Student: The target is the TRAM domain of the ribosomal protein uS12 methylthiotransferase RimO from Vibrio cholerae serotype O1: QKRIGSTMQVLIDEVDEEGAIGRTYADAPEIDGLVYLNGETNLKPGELVNVVIEHADEYDLWGSILH

The starting antibody Fv is: VH: QVQLVQSGAEVKKPGASVKVSCKASGYTFTYYYINWMRQAPGQGLEWMGWISPKNGKTTYADKFQGRVTFTLDTSISTAYMELSRLRSDDTAVYYCARMLTIARGELDYWGQGTLVTVSS VL: DVVMTQSPLSLPVTLGQPASISCRSSQSLLNSYGRSLLHWYLQKPGQSPQLLIYLASRRFSGVPDRFSGSGSGTDFTLKISRVEAEDVGVYYCMQSIDKPLTFGQGTKLEIK

Predicted structure:
Amino acid sequence: QKRIGSTMQVLIDEVDEEGAIGRTYADAPEIDGLVYLNGETNLKPGELVNVVIEHADEYDLWGSILH
Amino acid sequence: QVQLVQSGAEVKKPGASVKVSCKASGYTFTYYYINWMRQAPGQGLEWMGWISPKNGKTTYADKFQGRVTFTLDTSISTAYMELSRLRSDDTAVYYCARMLTIARGELDYWGQGTLVTVSS
Amino acid sequence: DVVMTQSPLSLPVTLGQPASISCRSSQSLLNSYGRSLLHWYLQKPGQSPQLLIYLASRRFSGVPDRFSGSGSGTDFTLKISRVEAEDVGVYYCMQSIDKPLTFGQGTKLEIK
């Protein structure tokens, strides 16, 4: 999919010392298909953030928080 | 055409150090961790650790802590592994490989390997 | 450390026949999202390892569909539906749930 460069709302599930993991927040959280925020350590679970998508594969997305 | 191209073979004496380079091309270098593995002749694969190109944070396997150093030069998309106080059982092929995220952990593209021979 | 145990360690196969390789972990490889962090690699003679299967069952780009992975938790299987000459090499499983990342001992596939 050509989602690179788009902005999406992401609900943050987990944050650790290496980064954050969340899911797209459209109509409802999906069971599969994660959004990885490598290196984002200043987020909290439950936050809803805007993410610019930088990479995608068949299953998952990667991006950075949009400030 | 993702490529990881490593520096050439090295022959070292015990007690010396070796520095292996891994030059990346065909992708955004700062998006991927670089992992280092080694493989002694006729043996399996051993993970040595990784470095984040985003912030330079390193993680070393306990076995190598204190002897190995990972560094980067992001201006030339290159990762380095330096192993000090070499001994004969450090003889191995050393590999770099990229990893998009720790949360999945697959190593999708590997360098061609660098043979390091340590002999007295 | 998570111990990864492969069987068999040597696998002679007749060309065109199926092959199956087992990998077992000393602890569960499931993460909190229900994904098994288990990956399969092939190291062809004289080459570096190449990724075949990630997350237990997902085929990496360019890998022929005769390769499939299955299993969850602690027991995993790599299958080749019809072995070809280019499939010769050593197959490794690797876990990424916990540091250090660890590999199985390898399974050497040969054409008999």

Tutor: All structures and effects on binding here are computed predictions, with no experimental test behind them.

Student: Numbering each chain sequentially, with HC for heavy and LC for light, what do HC Y31N, HC A103L and LC R58F do?

Tutor: The variant ranks worse, so the start stays. The original residues meet target E54, the I21 and Y36 pair, and Y59, respectively. The new complex cannot be modeled reliably, and no single mutation can be blamed.

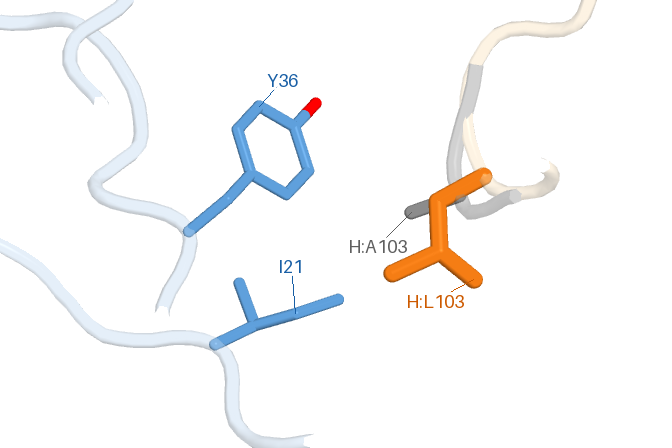
HC A103L is shown with the old side chain gray, the new one orange, and target I21 and Y36 blue. Each close-up shows one of several predicted models, with close polar atoms joined by dashes; only those that persist from model to model count as bonds in the text.

Student: What about HC A103P alone?

Tutor: It ranks better and is carried forward. Proline rests against target I21 and Y36 as alanine does, although LC Y33 loses a hydrogen bond to target E14. Proline's ring restricts the backbone, so it may hold CDR-H3 in a shape suited to this nonpolar patch.

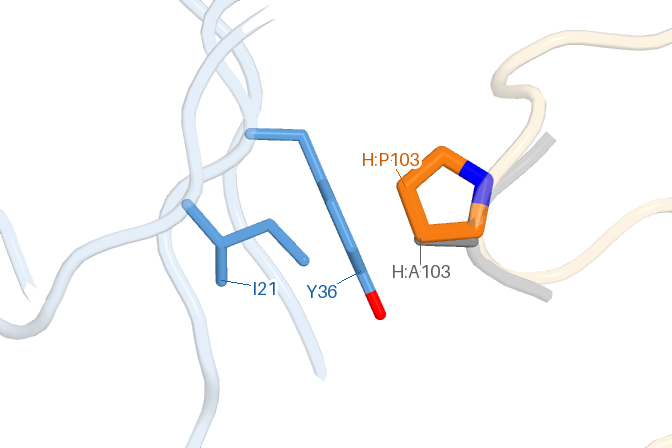
HC A103P is shown beside target I21 and Y36.

Student: How do HC Y31E, Y32L and T101I fare?

Tutor: Together they are computed to be unfavorable. HC L32 gains packing against target H55, but HC E31 puts a negative charge near target E54. HC I101 touches target E18, giving up threonine's packing with Y36 and W62 and its hydrogen bond to N38. Repulsion and lost contacts may both contribute.

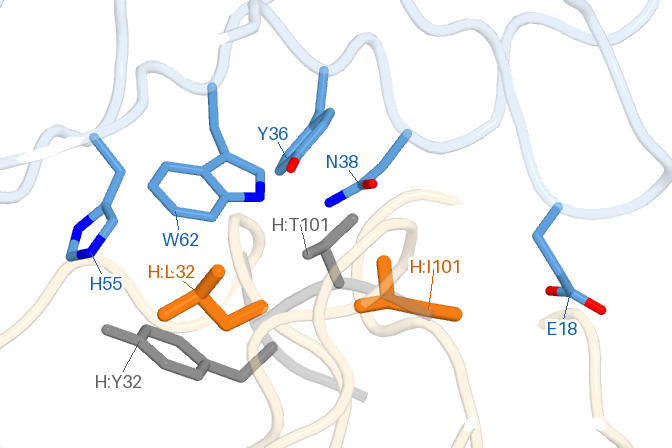
HC T101I and Y32L appear with target E18, Y36, N38, H55 and W62.

Student: And HC N55T, in CDR-H2?

Tutor: It ranks about the same and is not kept. Neither residue contacts the target consistently. Elsewhere, HC K57 loses its hydrogen bond to the target E17 backbone and LC K99 its salt bridge to target E18, apparently at little cost.

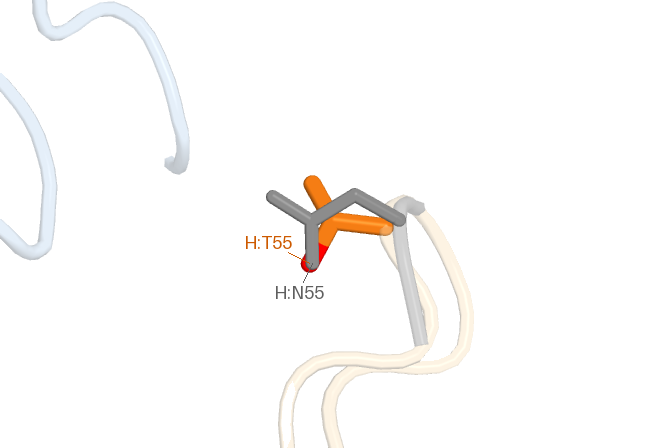
HC N55T is shown with no target residue near enough to draw.

Student: What happens with HC T101F, LC S32R and LC R35L?

Tutor: This step ranks worse. HC F101 still lies against target Y36 and W62 but has no hydroxyl to bond with N38. LC R32 forms a salt bridge to target E14, while LC L35 loses arginine's bonds to target Y36 and D60. The lost polar contacts may outweigh the gain.

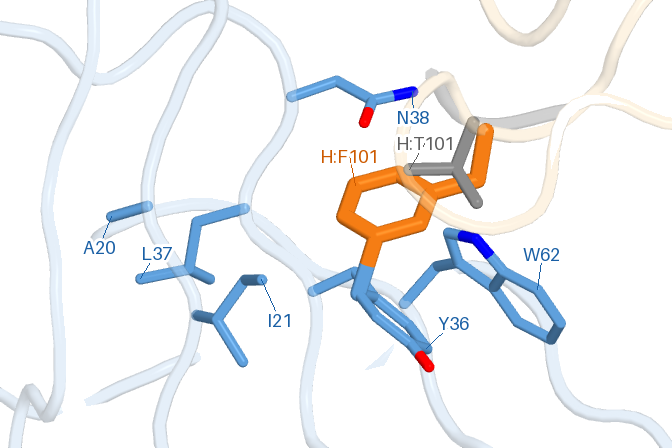
HC T101F is drawn among target I21, Y36, N38 and W62.

Student: Suppose the mutations are HC Y31N, T101S and P103A.

Tutor: That ranks far worse, with no dependable model of the complex. It undoes the favorable proline beside target I21 and Y36 and removes a methyl group from HC 101, which sits against target Y36 and W62. A looser CDR-H3 is plausible, but there are no new contacts to confirm it.

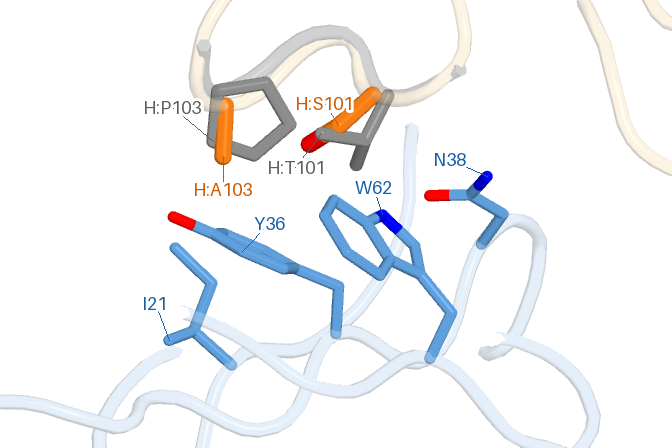
HC T101S and P103A are shown with target I21, Y36, N38 and W62.

Student: What comes of HC T101I, HC R104Q and LC Y33F?

Tutor: They are computed to be strongly unfavorable, and the binder's placement is uncertain. In the best design so far, HC R104 forms salt bridges with target D57 and D60, HC T101 hydrogen-bonds to target N38, and LC Y33 to target D13. Removing the charge and both hydroxyls probably undermines those links.

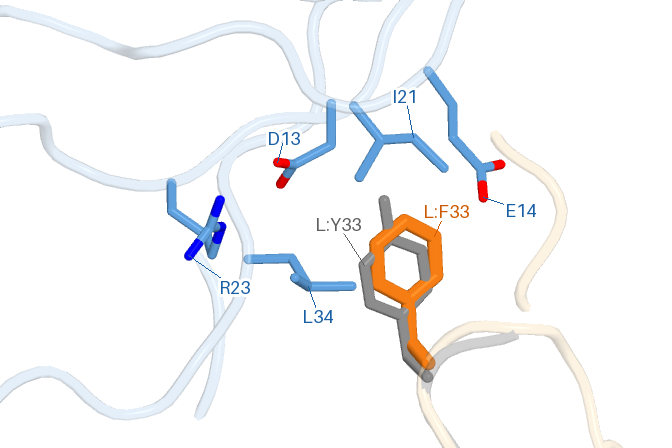
LC Y33F appears with target D13, E14, I21, R23 and L34.

Student: How does HC K57V compare?

Tutor: The ranking hardly moves, and lysine stays. Valine gives up the salt bridge to target E18 and the hydrogen bond to the E17 backbone. Such contacts may bring little net benefit when water can satisfy the same groups.

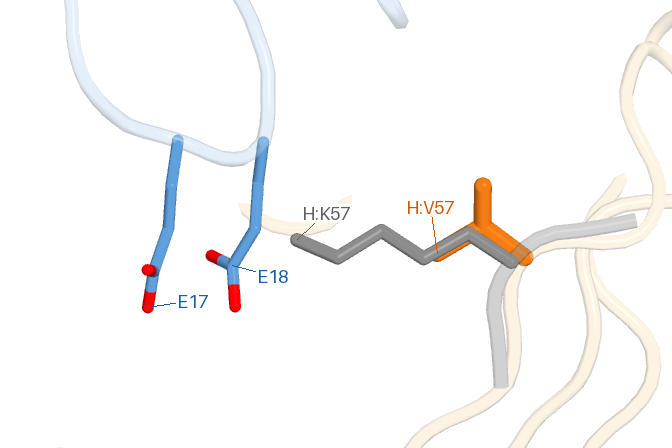
HC K57V is shown near target E17 and E18.

Student: And HC Y33F, in CDR-H1?

Tutor: It ranks worse. Tyrosine lies against target N38, whereas phenylalanine only grazes it. LC Y33 regains its hydrogen bond to target E14, but that seems not to compensate. Since only a hydroxyl is removed, that group probably helps seat the ring on this polar surface.

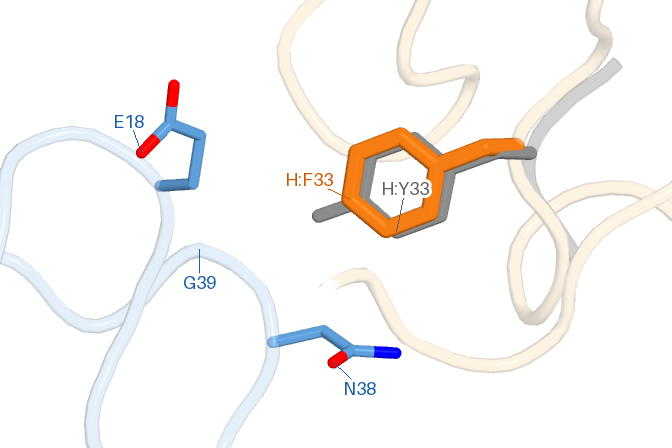
HC Y33F is drawn with target E18, N38 and G39.

Student: What does LC Y33R do, on the other chain?

Tutor: This mutation is computed to be unfavorable. The CDR-L1 tyrosine covers target D13, E14, I21 and L34. Arginine makes a salt bridge to D13 but keeps only the L34 packing and approaches the positive target R23. A neutral ring seems a better match for this mixture of charged and nonpolar groups.

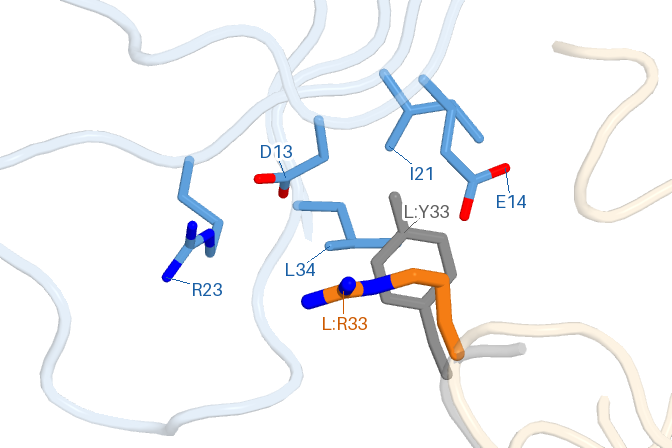
LC Y33R is shown among target D13, E14, I21, R23 and L34.

Student: What if LC Y33R comes with HC K57H and HC P103Y?

Tutor: The combination ranks far worse than the best design so far and yields no trustworthy bound structure. Beyond losing the LC tyrosine, it swaps the compact proline at target I21 and Y36 for a bulky residue. Crowding there is possible but unconfirmed.

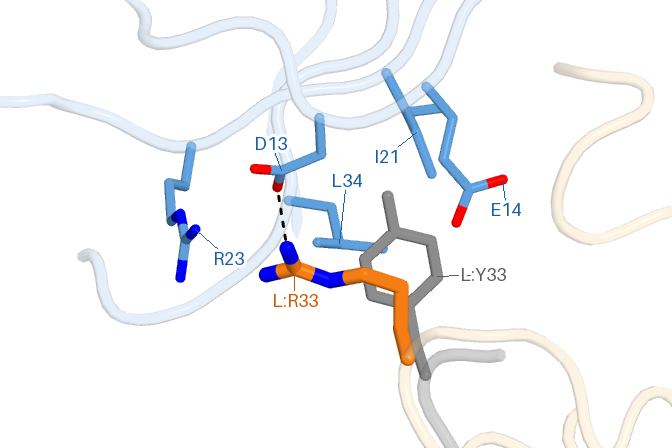
LC Y33R from this combination appears with target D13, E14, I21, R23 and L34.

Student: How about LC R35N?

Tutor: It is computed to be roughly neutral and is not adopted. Arginine touches target L34, hydrogen-bonds to Y36 and pairs with D60, while asparagine makes no lasting contact. Perhaps the cost of immobilizing and dehydrating arginine offsets what those contacts provide.

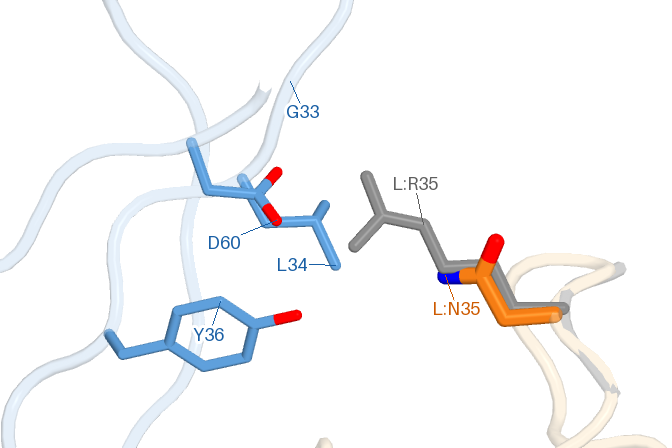
LC R35N is drawn near target G33, L34, Y36 and D60.

Student: What is the result of HC I102P?

Tutor: It ranks better and joins HC A103P in the best design so far. Proline keeps isoleucine's contact with target E18. HC Y33 and HC W50 now also close around that glutamate, with the tyrosine hydrogen-bonding to it, although the LC K99 salt bridge goes. A compact, stiffer loop may let these rings approach.

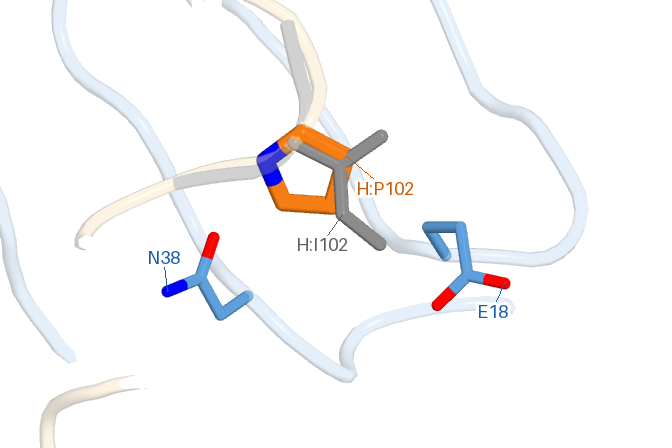
HC I102P is shown beside target E18 and N38.

Student: From there, what do HC Y32A, Y33M and P102L give?

Tutor: They rank far worse. Leucine still touches target E18, but methionine loses tyrosine's hydrogen bonds to E18 and its packing with E18 and N38. HC W50 and HC K57 also lose hold of E18, and HC A32 drops a marginal contact with target H55. Dismantling the cluster around E18 is the likely cause.

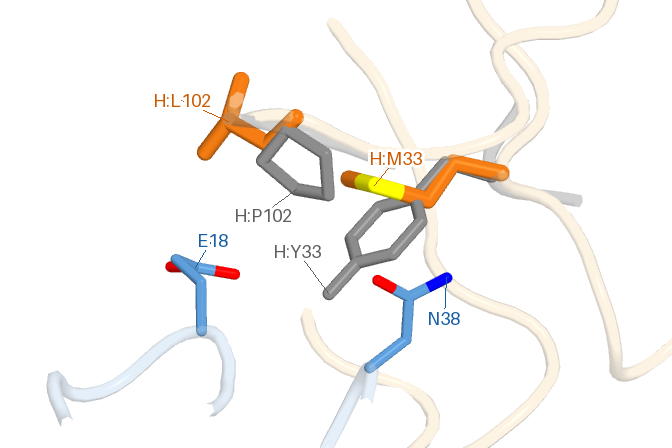
HC Y33M and P102L appear with target E18 and N38.

Student: And HC Y31N, HC P53L and LC R35Q together?

Tutor: This step is computed to be strongly favorable, and all three are kept. HC N31 replaces tyrosine's packing against target E54 with a hydrogen bond and adds a backbone hydrogen bond to target N38. HC L53, like the proline before it, has no stable target contact, and LC Q35 trades arginine's contacts for a brush with target L34.

Meanwhile HC F29 settles onto target E54, H55 and W62, which suggests that CDR-H1 rearranges. No one mutation earns the credit, and HC Y31N also occurs in two combinations that rank worse.

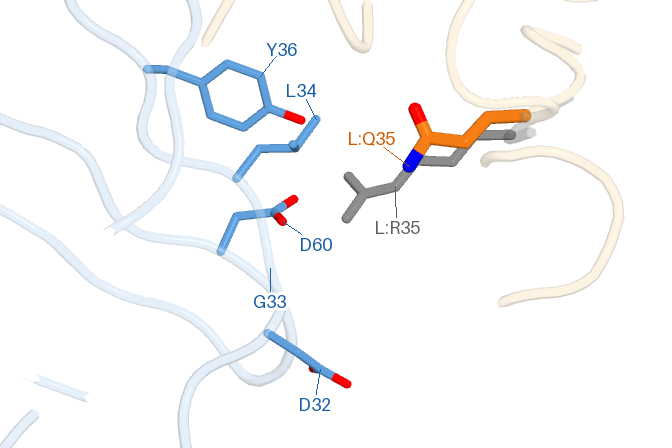
LC R35Q is drawn with target D32, G33, L34, Y36 and D60.

Student: Where does LC S32D rank?

Tutor: About level with the best design so far, so serine remains. Aspartate loses the hydrogen bond to target E14 and sits against it, negative beside negative. The contacts do not explain why this is tolerated.

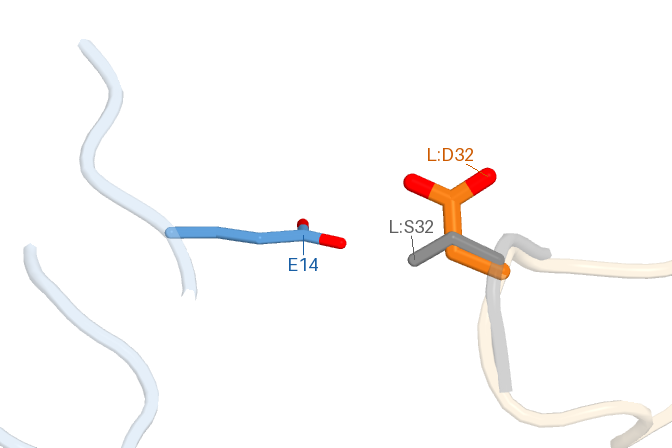
LC S32D is shown next to target E14.

Student: What follows from HC K54L, HC R104K and LC Y54T?

Tutor: The design ranks far worse. HC L54 loses lysine's salt bridge to target E40 and hydrogen bond to the N38 backbone. LC T54, in the framework, no longer reaches target Y59, and HC F29 loses its packing. HC K104 keeps arginine's partners, so the other losses look more suspect, though nothing isolates them.

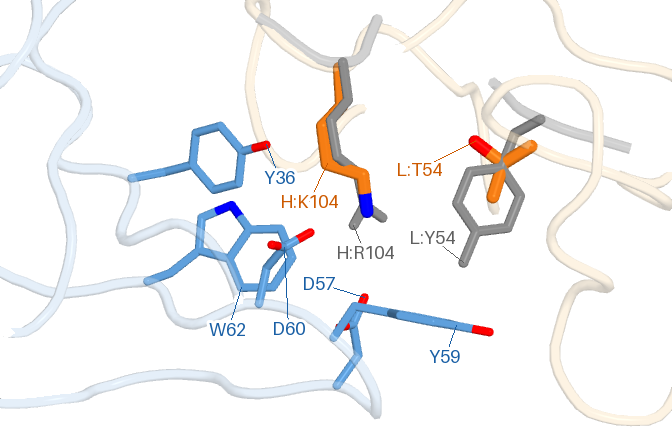
HC R104K and LC Y54T appear with target Y36, D57, Y59, D60 and W62.

Student: How do HC P103I, LC Y33T and LC R58F fare?

Tutor: They are computed to be highly unfavorable. HC I103 still meets target I21 and Y36 but lacks proline's restraint. LC T33 retains only target L34 among tyrosine's partners, and LC F58 stays against target Y59 while losing the salt bridge to D60. Each could contribute.

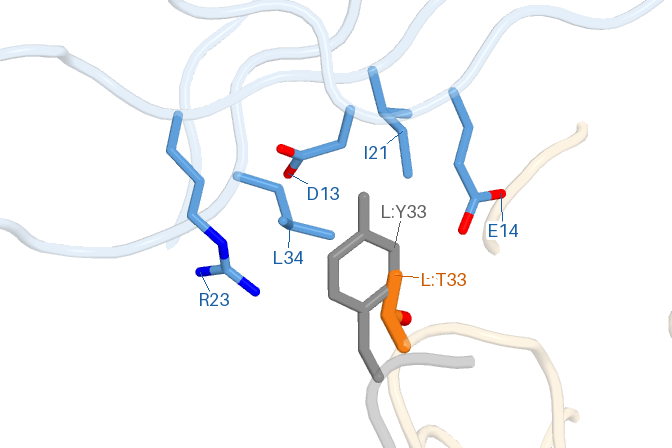
LC Y33T is drawn with target D13, E14, I21, R23 and L34.

Student: Which design is best overall?

Tutor: The one carrying HC Y31N, P53L, I102P and A103P with LC R35Q. It ranks far better than the start, and its interface is predicted with confidence: VH: QVQLVQSGAEVKKPGASVKVSCKASGYTFTNYYINWMRQAPGQGLEWMGWISLKNGKTTYADKFQGRVTFTLDTSISTAYMELSRLRSDDTAVYYCARMLTPPRGELDYWGQGTLVTVSS VL: DVVMTQSPLSLPVTLGQPASISCRSSQSLLNSYGQSLLHWYLQKPGQSPQLLIYLASRRFSGVPDRFSGSGSGTDFTLKISRVEAEDVGVYYCMQSIDKPLTFGQGTKLEIK

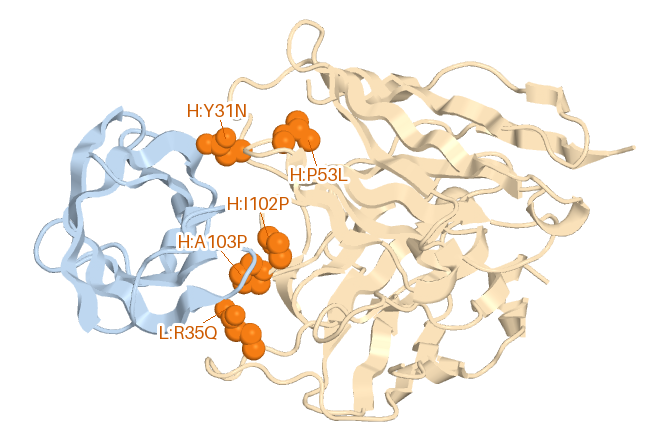
The whole final complex shows the target in pale blue and the binder in pale orange, with side chains that differ from the start as orange spheres.

Student: So what does this target want from a binder?

Tutor: The predictions favor a CDR-H3 with prolines at HC 102 and 103, against target E18, I21 and Y36. They also favor tyrosine at HC 33, beside target E18 and N38, and at LC 33, across target D13, E14, I21 and L34. Single mutations support all four choices.

The other preferences rest on combined mutations and are less certain. They include threonine at HC 101 to bond with target N38, a positive side chain at HC 104 for target D57 and D60, and lysine at HC 54 for target E40. HC F29 and N31 serve the area around target E54, while LC Y54 and R58 flank target Y59.

The predictions argue against replacing either position 33 tyrosine or the CDR-H3 prolines, or stripping several polar contacts at once. Yet a salt bridge alone is a poor guide on this acidic surface: those from HC 57 and LC 35 can go at little predicted cost, and a new one at LC 33 does not make up for losing the ring.